User: My target is a phage head-tail adaptor from Deinococcus: MRLSPGMLTSTCQVLAQVKGPPDRLGQSVTTWQPQGQPVPCAAFPASERTLRRAGLLGVKVSKEVYLNGIDLNPARHRLVVDGVTYTVTDVQEWDGYTLAMVVSV

The starting minibinder is: HYGVSELSPDTQRKLRAIIRAALAEDTPAAYGFLKHVMNNLLGIDDDDFDDALREAARVLLGQ

How does it sit on the target?

Expert: Two helices form the interface. On the binder's first helix, T11, K14 and I18 gather around target F44, while I18 and A21 meet target M7. On the second, V37 and L41 also reach target F44, F33 nestles among target L3, M7, Y66 and Y97, H36 lies against target Y66, W94 and Y97, and N40 supplies hydrogen bonds. All structures and binding effects here are computed predictions, not laboratory measurements.

User: What do the binder mutations A17→E and I18→L do?

Expert: Computed binding goes down. A17 grazes target G6 and T9, whereas E17 finds no lasting partner. L18 still meets target M7 and F44, but neighboring contacts shift, and binder K14 ends up near the like charge of target K63. Either mutation could be responsible.

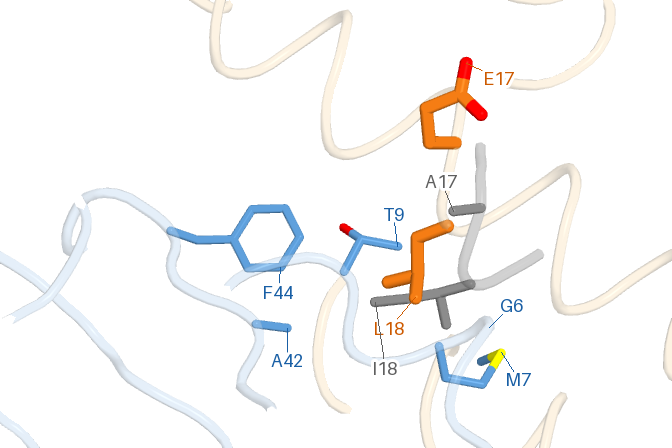
I18→L and A17→E near target G6, M7, T9 and F44, with old side chains gray, new ones orange and target residues blue. Each close-up shows one of several predicted models, with close polar atoms joined by dashes; only those that persist from model to model count as bonds in the text.

User: What about F33→L with L41→Y?

Expert: Predicted binding is much weaker, and the variant has no reliable placement. Leucine may underfill the site of F33, or tyrosine may crowd target F44.

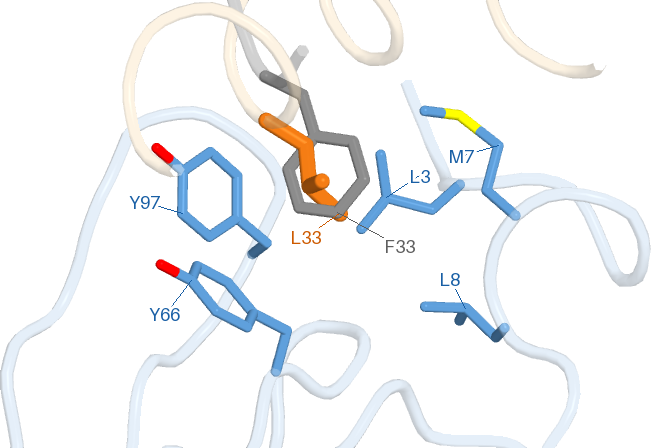
F33→L beside target L3, M7, Y66 and Y97.

User: And A17→L with N40→Q?

Expert: The pair is predicted to be neutral, so the start remains the best design so far. L17 rests against target T9. Q40 keeps the hydrogen bonds to target S47 and E64, but trades the one to Y66 for contact with target L99. Gains and losses may cancel.

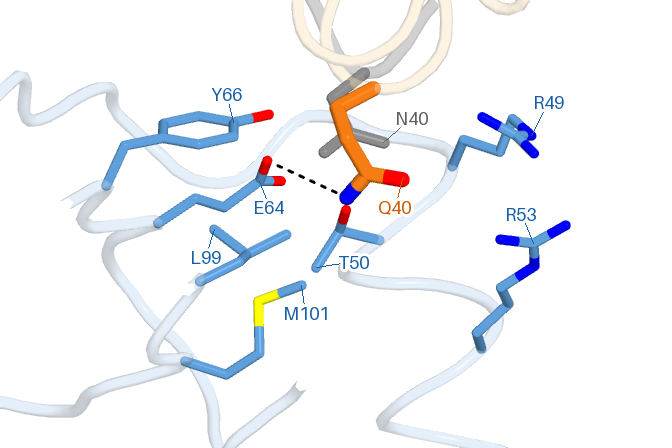
N40→Q near target E64, Y66 and L99.

User: How do N39→P and G43→D fare?

Expert: This variant badly underperforms in silico. Both original residues brush target R49, and the new complex is too uncertain to read. Proline lacks a backbone amide hydrogen and may disrupt the second helix.

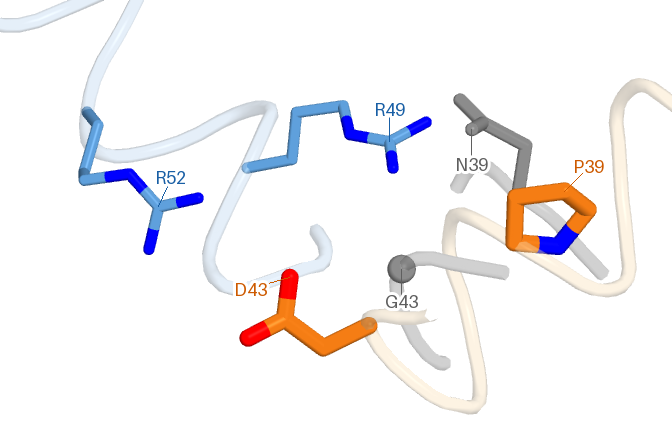
N39→P and G43→D near target R49 and R52.

User: What happens with K14→Q and I44→T?

Expert: Computed binding goes up, and both mutations carry forward. Like lysine, Q14 touches target F44 and bonds to the backbone of target A43, but it adds a hydrogen bond to target S10. The binder's loop also engages target R49, through backbone hydrogen bonds from G43 and the previously unengaged position 44, and a salt bridge from D45. Either site could explain the gain.

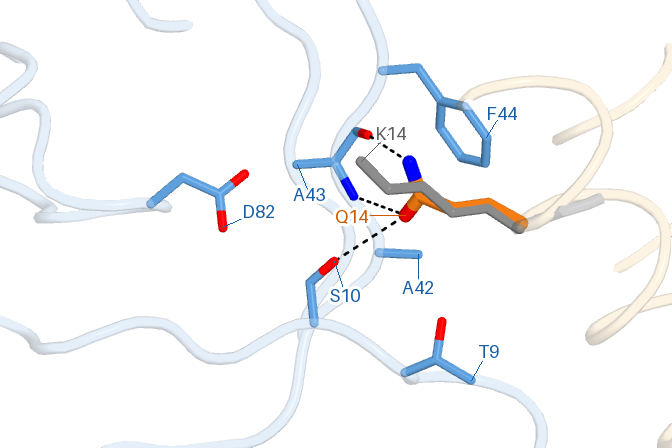
K14→Q beside target S10, A43 and F44.

User: On that design, what about F33→R and D45→L?

Expert: They are predicted to be strongly deleterious, leaving no dependable bound arrangement. Arginine brings charge into a largely nonpolar site, and leucine cannot keep the salt bridge to target R49. Both plausibly hurt.

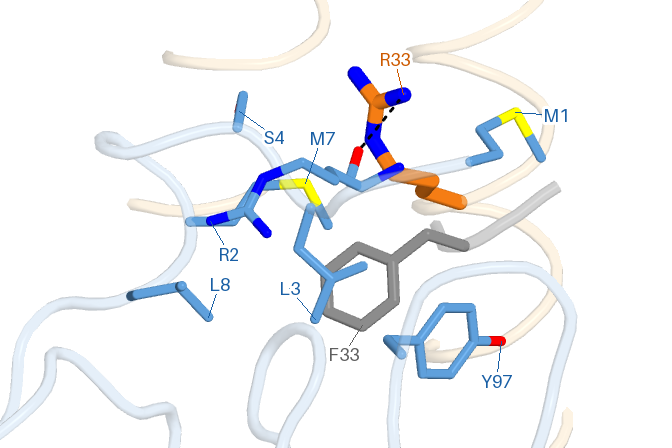
F33→R among target L3, M7 and Y97.

User: And F33→L with L41→I?

Expert: Computed binding drops sharply, and the binder's position is uncertain. A second loss involving L33 suggests that the aromatic ring matters, although isoleucine could also fit poorly against target F44.

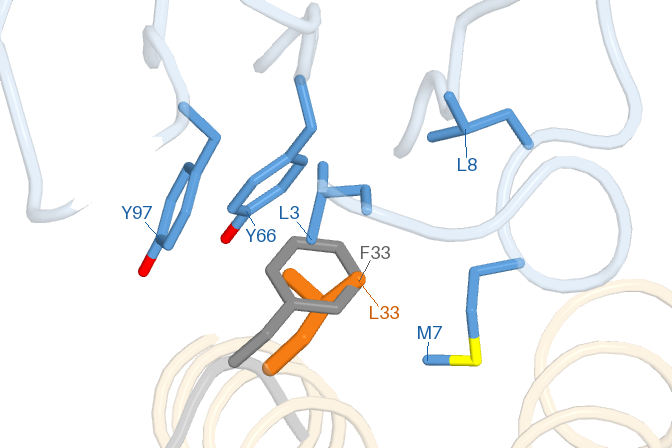
F33→L facing target L3, M7, Y66 and Y97.

User: What do T11→S and N40→S do?

Expert: Predicted binding is stronger, making this the best design so far. S11 retains contact with target F44. S40 keeps the backbone hydrogen bond to target S47 and the bond to target E64, and replaces the one to Y66 with another to S47. A short hydroxyl side chain may suit this polar patch, though its effect is not isolated. Binder A29 loses contact with target M1.

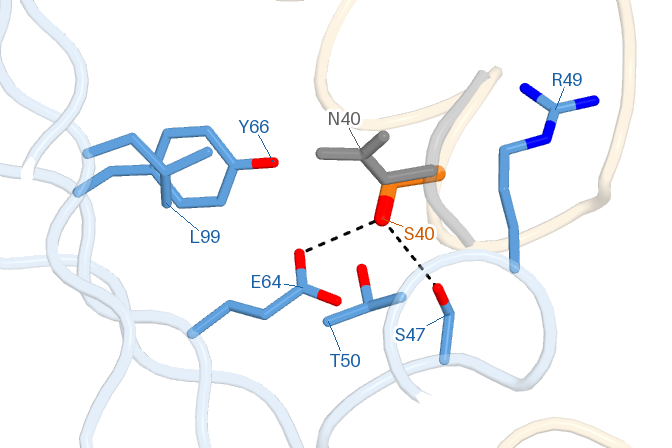
N40→S near target S47, E64 and Y66.

User: How about A17→H and N39→Y?

Expert: Computed binding falls steeply, with no trustworthy placement. Beforehand, A17 skims target G6 and T9, and N39 makes a backbone hydrogen bond to target R49. Either ring might be too bulky for its spot.

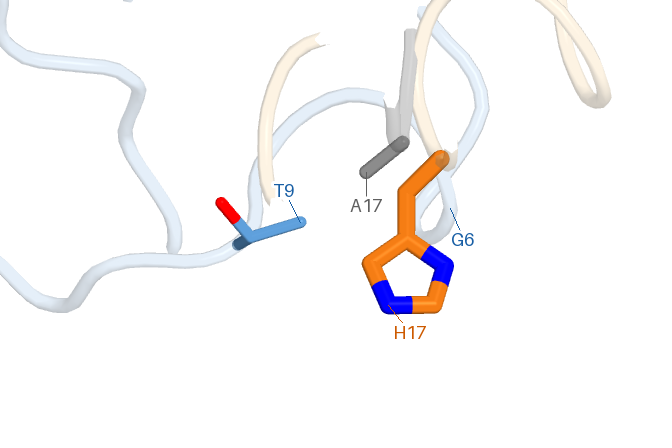
A17→H beside target G6 and T9.

User: And I18→V with E25→V?

Expert: Predicted binding is far weaker, and the new contacts cannot be assigned. V18 may be too short to span target M7 and F44. V25 replaces a residue that only grazes target S4 and M7, but valine is also less comfortable in a helix.

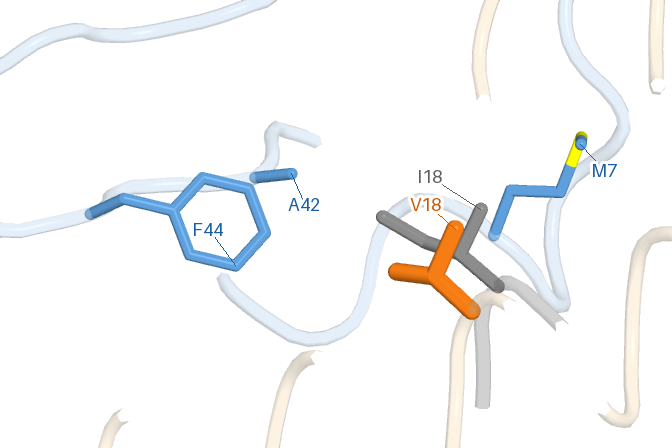
I18→V near target M7, A42 and F44.

User: What about Q14→V and A29→G?

Expert: The variant underperforms in silico. V14 still touches target F44 but loses the hydrogen bonds to target S10 and A43, a likely cost. Binder S11 and I18 also slip off F44, while binder D10 meets target P45. Position 29 gains only a glancing contact with target M1.

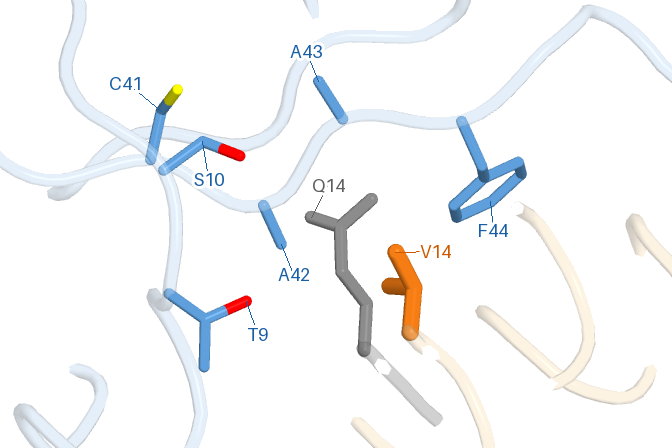
Q14→V beside target S10, A43 and F44.

User: What follows from S11→F and F33→E?

Expert: Together they are predicted to be highly deleterious, and no convincing complex emerges. Glutamate probably suits the nonpolar surroundings of F33 poorly, and F11 may crowd target F44 where serine fits.

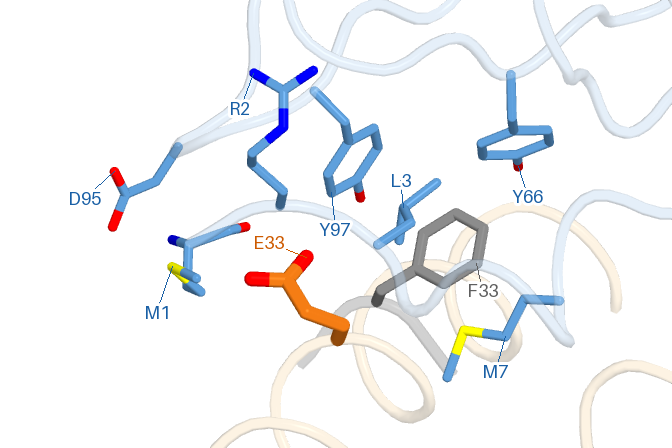
F33→E among target L3, M7, Y66 and Y97.

User: And R13→P with E25→D?

Expert: Computed binding goes down a long way. D25 turns a faint contact into a hydrogen bond with target S4, but binder S40 loses a bond to target S47, and binder D45 loses its salt bridge to target R49. Position 13 has no stable partner before or after, so proline may act by distorting the first helix.

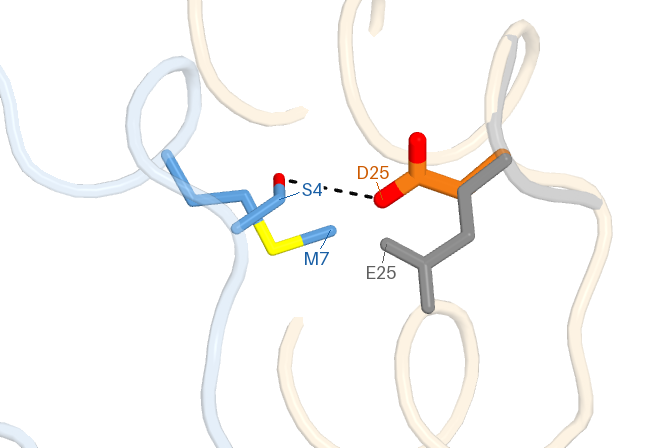
E25→D near target S4 and M7.

User: How do F33→V and L41→V fare?

Expert: They underperform severely in silico, with the binding geometry unresolved. Both side chains shrink, probably leaving target F44 and the patch around target M7 and Y66 less well covered.

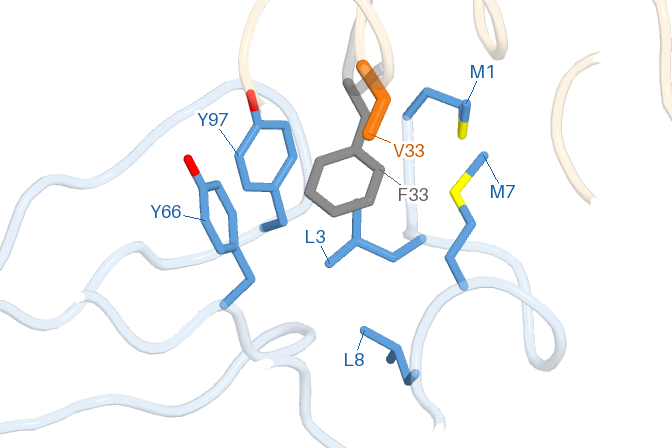
F33→V beside target L3, M7, Y66 and Y97.

User: What about G43→D and D48→E?

Expert: This variant outperforms the best design so far in silico and replaces it. D43 exchanges glycine's backbone hydrogen bond to target R49 for salt bridges with target R49 and R52. Position 48 has no persistent target contact either way, so D43 is the likelier contributor. That also points to proline in the earlier loss with N39→P and G43→D, although the surrounding design differs.

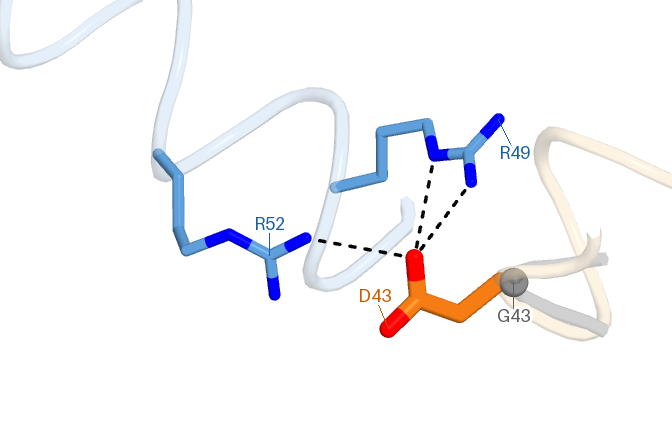
G43→D beside target R49 and R52.

User: And S11→V with S40→N?

Expert: Predicted binding is weaker. V11 touches target P45 as well as F44. N40 regains the hydrogen bond to target Y66 but gives up the extra one to S47, and binder Q14 loses its bond to target S10. This fits a preference for serine at one or both positions.

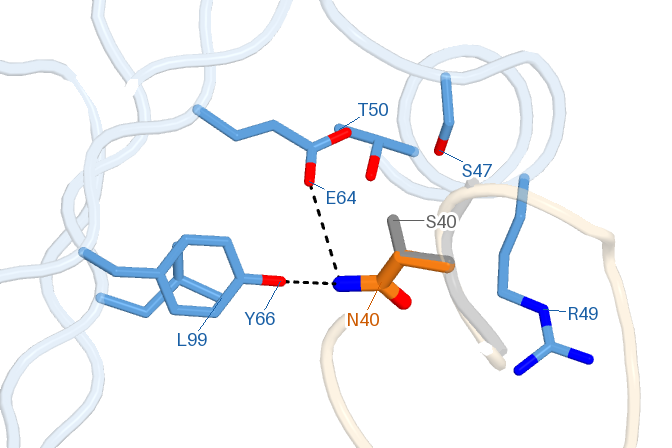
S40→N near target S47, E64 and Y66.

User: Which design is best overall?

Expert: It carries T11→S, K14→Q, N40→S, G43→D, I44→T and D48→E, with a confidently modelled interface and far stronger predicted binding than the start. Its sequence is: HYGVSELSPDSQRQLRAIIRAALAEDTPAAYGFLKHVMNSLLDTDDDEFDDALREAARVLLGQ

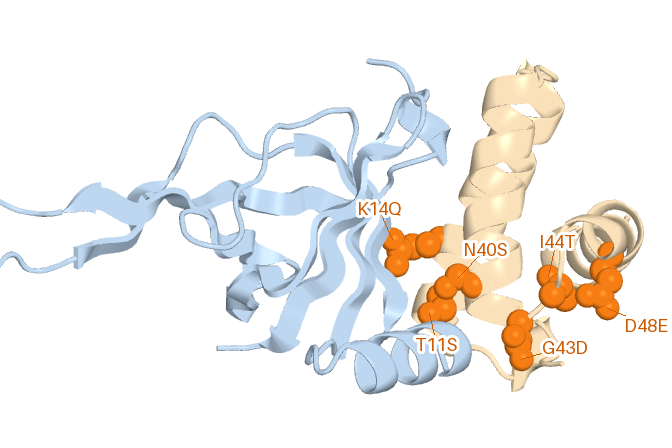
The final complex, with the target pale blue, the binder pale orange and side chains that differ from the start as orange spheres.

User: What does this target want from a binder?

Expert: The predictions favor a nonpolar center, with binder I18, A21, V37 and L41 covering target M7 and F44, and the rings of F33 and H36 against target Y66 and Y97. Around it, they favor a small residue at binder position 11, hydrogen bonding from Q14 and S40, and an acidic loop, D43, T44 and D45, facing target R49 and R52.

They disfavor smaller or charged replacements for binder F33, proline within the helices, and changes to I18 or L41. Because the mutations come in pairs, each single-position preference remains an inference.